# Review of a helical minibinder against an EVE domain-containing protein

The binder covered a surface of the target, an EVE domain-containing protein from Pseudomonadota, that was built mostly from loops. Charged side chains lay there among serines and a few aromatic rings.

Target sequence: MNYWLLKSEPDSFSFNDLERALNKRTVWDGVRNYQARNIMRDDMQVGDLVFFYHSSCPIPGIAGICRVTQTDIIDPSSLDPSSKYFDPKSSLEKPRWITIEVEAVEALPKIIPLKEMHQHEALANMVLLNRSRLSVQPVRADEWHYLLNNM

Starting binder, 90 residues: MTEEEREEEREQRRELRRAIREFIRLFRELLREDPGISEEIILDKKDLLYEARQVTDAEFRDQYIIELRMAIEHLRRLIRKAREARRANQ

In silico complex, binder last:
Amino acid sequence: MNYWLLKSEPDSFSFNDLERALNKRTVWDGVRNYQARNIMRDDMQVGDLVFFYHSSCPIPGIAGICRVTQTDIIDPSSLDPSSKYFDPKSSLEKPRWITIEVEAVEALPKIIPLKEMHQHEALANMVLLNRSRLSVQPVRADEWHYLLNNM
Amino acid sequence: MTEEEREEEREQRRELRRAIREFIRLFRELLREDPGISEEIILDKKDLLYEARQVTDAEFRDQYIIELRMAIEHLRRLIRKAREARRANQ
Repeated sequence: MNYWLLKSEPDSFSFNDLERALNKRTVWDGVRNYQARNIMRDDMQVGDLVFFYHSSCPIPGIAGICRVTQTDIIDPSSLDPSSKYFDPKSSLEKPRWITIEVEAVEALPKIIPLKEMHQHEALANMVLLNRSRLSVQPVRADEWHYLLNNM
Repeated sequence: MTEEEREEEREQRRELRRAIREFIRLFRELLREDPGISEEIILDKKDLLYEARQVTDAEFRDQYIIELRMAIEHLRRLIRKAREARRANQ
């Protein structure tokens, strides 16, 4: 069992939007950073747990928990010429962008704000606090349990 | 390395420079239009610019061109929201 974090701008797609989606699932399209893509392509497994993180908003923070339900998905937005995420170098035969599907598990009782996480020494080395641009990232098991047990 | 490959790399570098120029223009505009914009957004955009200016690998230049285009669209949305918020307060 591995633990992850996914960033989403809530004005575009919030945890509440995920809860209202068909079967509470979505394909995680639009990721265009190779490190983030490699994590989804090479490391994530079905059943892994994921923090849904709200970014680029008034109160950034962890809003909920979701689960990886499918891997090895060719990002459909990379193949659609009308998408802002279109990549003309990507194709069904040689896909450049591989992603996953997630399902909502539960909303947190209260968003865990980024600002509060900085106050906790146990989280000092968390990728979230040290890599501002990595939108798909690992969470250590001790960090995961710390956040849920201590907020 | 063939001459065609060299020309492709030159065009890629030109494309990256164009994207950086447009990104900087819009980032400056956002800071004027919304001086209270969150520190998270400012840090994200500054880090993208720094990384894009440092890239030397042709494959990573492709990544940064795509990421800059996405950031340009995001900056346009943020500027529009800031302008709409001011109109609503008049």

Nothing was measured; all structures and binding outcomes were computed predictions. Binder helix 2 ran from target Tyr53 and Ser56 to Ser132 and Arg133, while helix 3 crossed target Arg32, Asn33 and Tyr34 and reached Glu9 and Asp11. A script made each variant from the best design so far, called the reference.

## 1. E40Q, I41L and Y64E

It would seem that E40Q, I41L and Y64E left predicted affinity far lower. In the reference, binder Glu40 hydrogen-bonded to target Tyr53 and the Ser56 backbone, Ile41 rested against target Ser56, and Tyr64 grazed target Arg133. The variant could not be placed reliably, and no single replacement could be blamed. The starting design remained the reference.

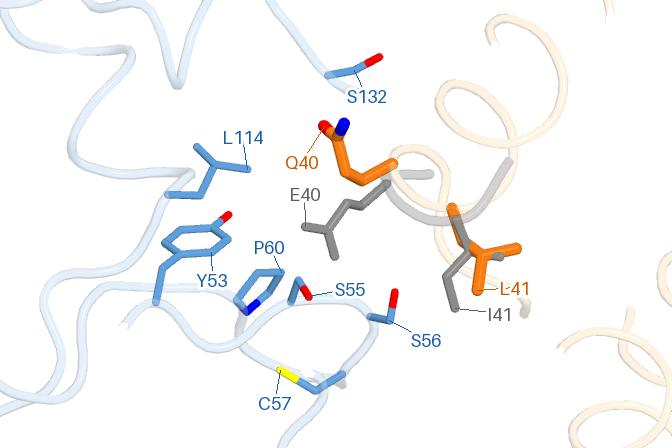
E40Q and I41L overlaid on the earlier pose near target Tyr53 and Ser56, with old side chains gray, new ones orange and target residues blue. Each close-up shows one of several predicted models, with close polar atoms joined by dashes; the text goes by what most predictions agree on, which may be fewer bonds.

## 2. I66M, E67Q and K81R

The way I see it, I66M, E67Q and K81R were a gain for predicted binding. On helix 3, Met66 kept isoleucine's contact with target Arg32 and also reached Asp87 and Trp97, plausibly through its greater length. Gln67 traded packing against target Asn33 and a salt bridge to Arg133 for hydrogen bonds to Arg133 and the Arg32 backbone. Arg81 preserved the salt bridge to target Asp11, and binder Asp44 gained one to target Arg133. The three shared the credit and entered the new reference.

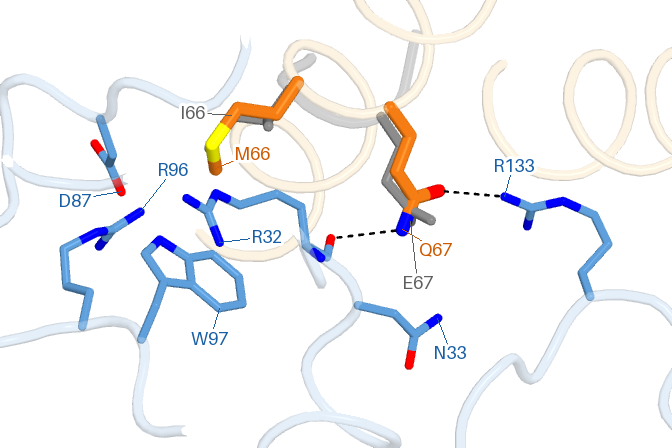
I66M and E67Q among target Arg32, Asp87, Trp97 and Arg133.

## 3. L48W and Q63I

What L48W and Q63I did, basically, was reduce modelled binding sharply. Binder Leu48 had leaned on target Arg133, and Gln63 had touched target Asn33 and hydrogen-bonded to the Tyr34 backbone. Tryptophan's bulk or isoleucine's branching may have fitted poorly, but no dependable complex emerged to check. Neither was kept.

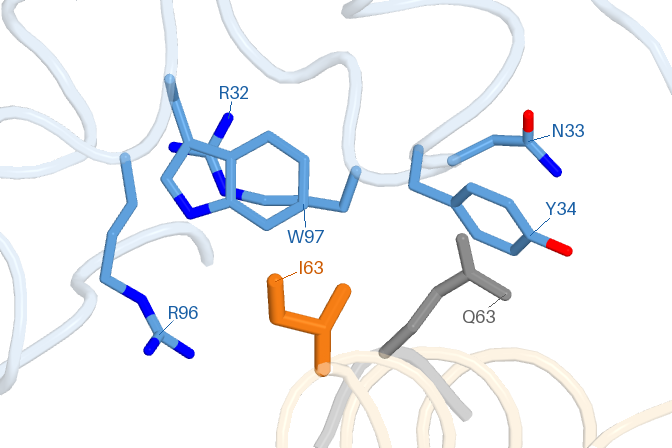
Q63I beside target Arg32, Asn33 and Tyr34.

## 4. D47Q, Q67Y and R77Y

D47Q, Q67Y and R77Y seemed to leave computed affinity much lower. Binder Asp47 had hydrogen-bonded to target Ser132, and Gln67 to target Arg32 and Arg133, while Arg77 paired with target Glu9. Disturbing these polar links together probably cost too much, although the variant's position was too uncertain to tell. The reference stood.

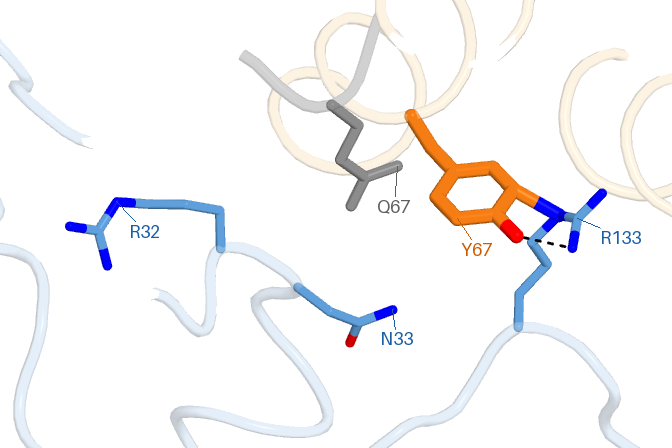
Q67Y beside target Arg32, Asn33 and Arg133.

## 5. E40Y, L48M and E59V

As I read it, E40Y, L48M and E59V were a large loss for predicted binding. Binder Glu40 had hydrogen-bonded to target Tyr53 and Ser56, Leu48 had met target Arg133, and Glu59 had met target Tyr34. A bulky ring might not reproduce glutamate's bonds, but there was no trustworthy bound structure to examine. All three were dropped.

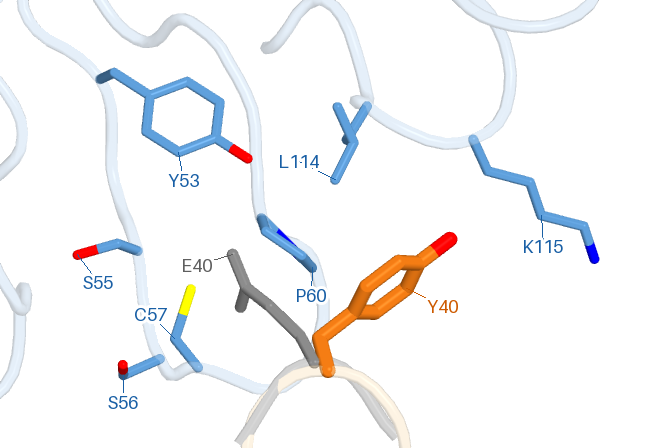
E40Y overlaid on the earlier pose near target Tyr53, Ser56 and Pro60.

## 6. Q63M and H74Q

In essence, Q63M and H74Q boosted modelled binding. Binder Met63 stayed against target Asn33 and Tyr34 while giving up glutamine's hydrogen bond to the Tyr34 backbone. Farther along helix 3, Gln74 turned histidine's simple contact with target Glu9 into a hydrogen bond. Either that bond or a less polar neighbour for the tyrosine ring could explain the gain. Both replacements were carried forward.

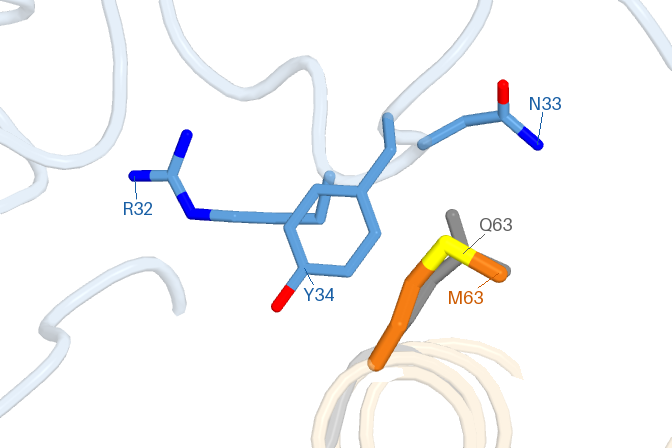
Q63M beside target Arg32, Asn33 and Tyr34.

## 7. D62E

It would seem that D62E left predicted affinity about where it was. Like aspartate, binder Glu62 formed salt bridges with target Lys89 and Arg96, but the longer side chain also brought its negative charge near target Asp87. The extra reach apparently bought nothing, and Asp62 stayed.

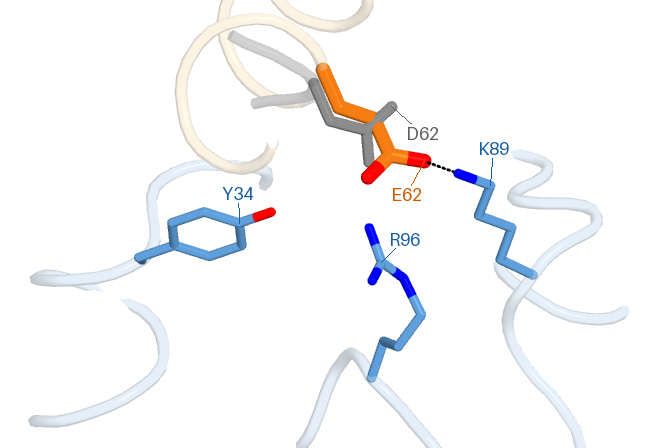
D62E with target Tyr34, Lys89 and Arg96.

## 8. M70L

To my eye, M70L was a gain for computed binding. On helix 3, Leu70 retained methionine's contacts with target Arg32 and Tyr85 and added Lys84. Its branched, nonpolar end probably sat well between the aromatic ring and the hydrocarbon stems of the two basic residues. Made alone, this replacement earned the credit and joined the reference.

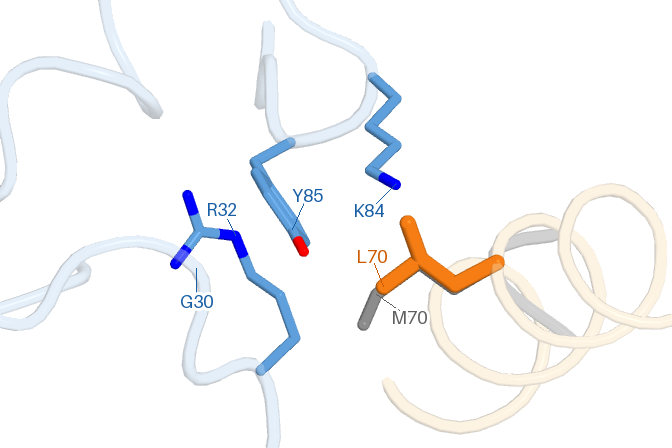
M70L among target Arg32, Lys84 and Tyr85.

## 9. S38F and L70E

What S38F and L70E did was cut predicted binding severely, leaving no credible placement. Ser38, in a binder loop, had only brushed target Cys57, while Leu70 had nestled among target Arg32, Lys84 and Tyr85. Bulk in the loop, charge at a packing position, or both may have been responsible. The reference was unchanged.

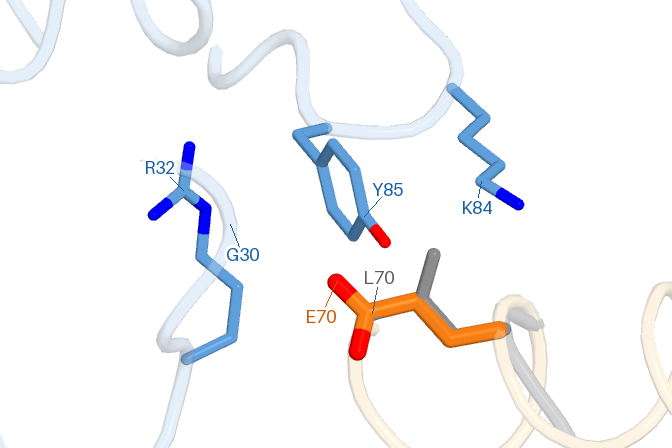
L70E overlaid on the earlier pose near target Arg32, Lys84 and Tyr85.

## 10. E59D

E59D appeared to leave expected affinity much the same. The shorter binder Asp59 lost glutamate's packing against target Tyr34 but kept the backbone hydrogen bond to it, suggesting that this packing contributed little. Glu59 was retained.

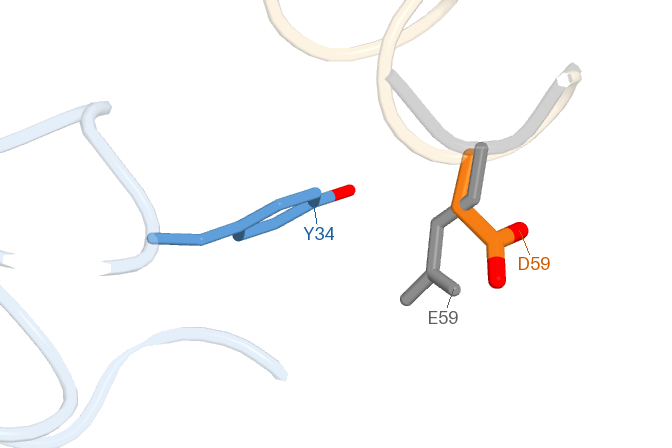
E59D beside target Tyr34.

## 11. S38L

The way I see it, S38L was a heavy loss for modelled binding. Binder Leu38 made fuller contact with target Cys57 than serine had. However, binder Glu40 lost its hydrogen bond to target Tyr53 and its contact with Pro60, and binder Glu59 lost its backbone bond to target Tyr34. The larger loop residue may have levered the binder out of position. Ser38 stayed.

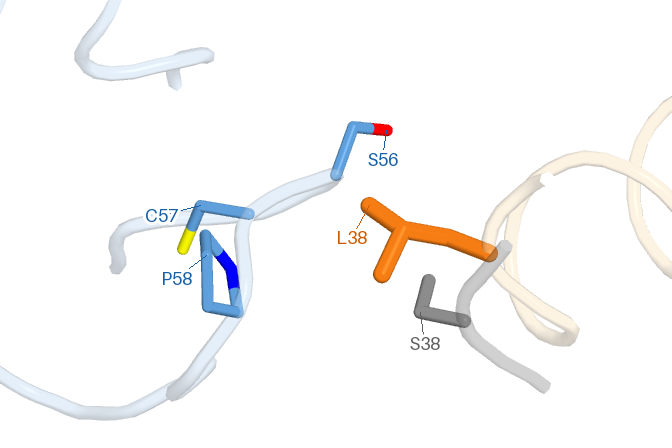
S38L beside target Ser56, Cys57 and Pro58.

## 12. E40I, E59G and R81K

Basically, E40I, E59G and R81K reduced predicted binding greatly, and the bound arrangement was unresolved. Isoleucine could not supply binder Glu40's hydrogen bonds to target Tyr53 and Ser56, and glycine may have loosened helix 3 near target Tyr34. Binder Lys81 seemed less suspect, having paired with target Asp11 in the starting design. None was adopted.

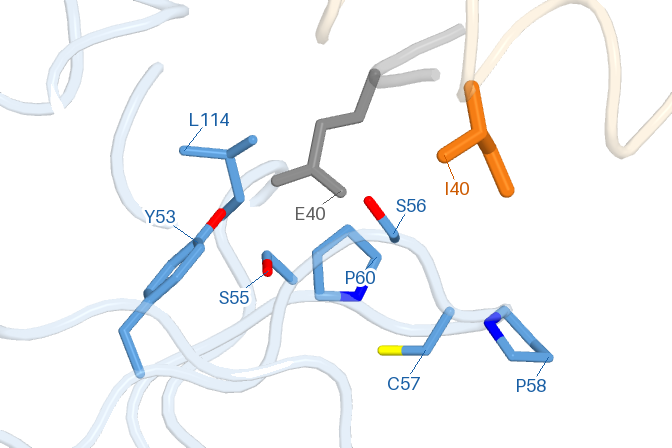
E40I overlaid on the earlier pose near target Tyr53, Ser56 and Pro60.

## 13. E40K, L43K and E59K

It would seem that E40K, L43K and E59K left computed affinity far lower. They reversed the binder's charges beside target Tyr53 and Tyr34 and added one where binder Leu43 had touched target Ser132. Repulsion from the target's basic residues was possible, but no reliable pose supported an explanation. The reference held.

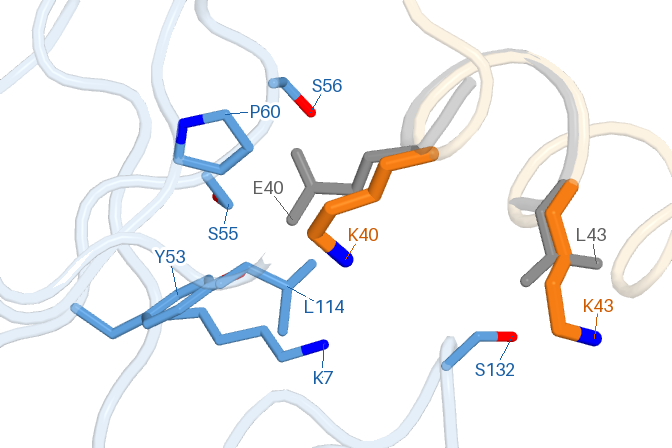
E40K and L43K overlaid on the earlier pose near target Lys7, Tyr53 and Ser132.

## 14. M63E

In my view, M63E was a loss for predicted binding. Binder Glu63 still met target Asn33 and Tyr34 and added a hydrogen bond to the Tyr34 backbone. Meanwhile, binder Glu59 lost its backbone bond to that tyrosine, and Asp62 no longer packed against target Lys89. A charge here apparently unsettled its neighbours, and Met63 was kept.

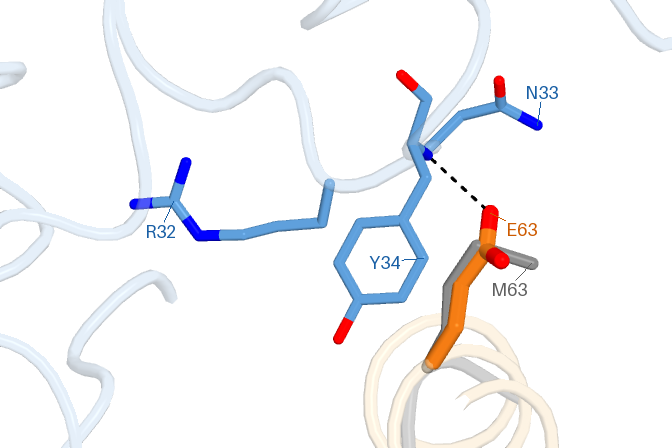
M63E beside target Arg32, Asn33 and Tyr34.

## 15. D44L and M63F

What D44L and M63F did, basically, was weaken modelled binding drastically. Binder Asp44 had lain against target Arg133, and Met63 against target Asn33 and Tyr34. Removing an acid near arginine or introducing a rigid ring could have hurt, but without a convincing complex the cause stayed open. Both were discarded.

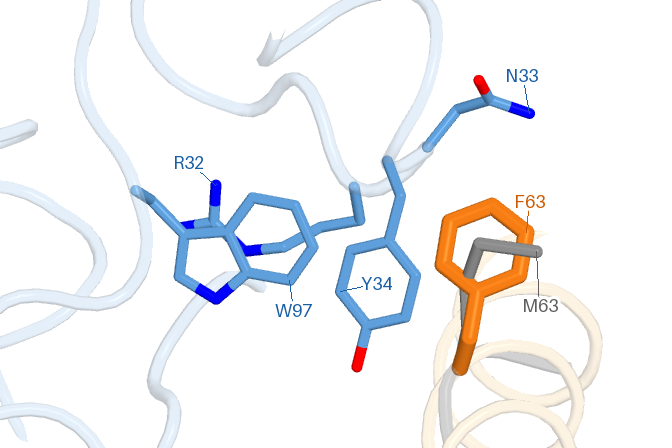
M63F overlaid on the earlier pose near target Asn33, Tyr34 and Trp97.

## 16. E40R, D47L and Q74N

E40R, D47L and Q74N seemed to leave predicted affinity much lower, with no well-defined binding position. Each altered a hydrogen-bonding binder residue: Glu40 had engaged target Tyr53 and Ser56, Asp47 target Ser132, and Gln74 target Glu9 and Ser56. Their effects could not be separated, and none was carried forward.

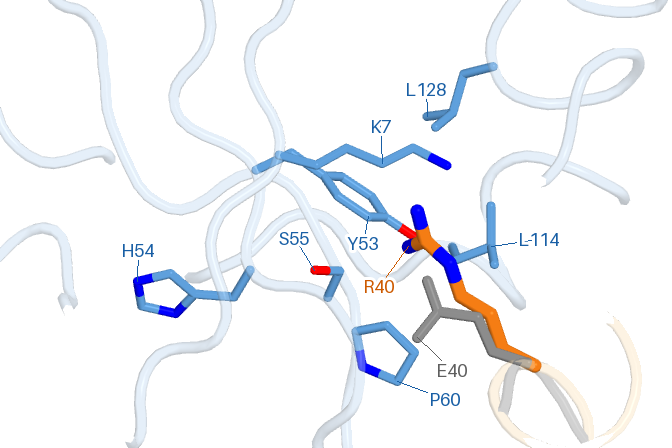
E40R overlaid on the earlier pose near target Lys7, Tyr53 and Pro60.

## The final design and what the target wanted

Variant 8 was the best overall. It carried Q63M, I66M, E67Q, M70L, H74Q and K81R, all on helix 3, and was predicted to bind far better than the start, with a confidently modelled interface.

Final binder: MTEEEREEEREQRRELRRAIREFIRLFRELLREDPGISEEIILDKKDLLYEARQVTDAEFRDMYIMQLRLAIEQLRRLIRRAREARRANQ

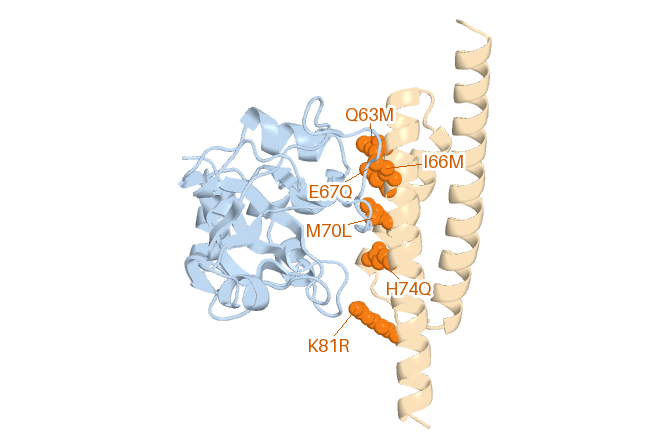
The final complex, with the target pale blue, the binder pale orange and side chains that differ from the start as orange spheres.

On binder helix 3, the predictions favored nonpolar side chains of moderate size: Met63 against target Asn33 and Tyr34, Met66 against target Asp87 and Trp97, and Leu70 among target Arg32, Lys84 and Tyr85. Single replacements supported the choices at 63 and 70. Around these, the favored design placed an acid at 62 for target Lys89 and Arg96, glutamines at 67 and 74 for hydrogen bonds, and arginines at 77 and 81 for target Glu9 and Asp11.

On helix 2, the predictions favored keeping Glu40 for target Tyr53 and Ser56, and Asp44, Asp47 and Glu51 around target Ser132 and Arg133. Every variant lacking Glu40 fared far worse, though each carried other replacements too. The clearest things to avoid were a bulky residue at binder position 38 and glutamate at 63, where a new local contact came at the expense of established ones.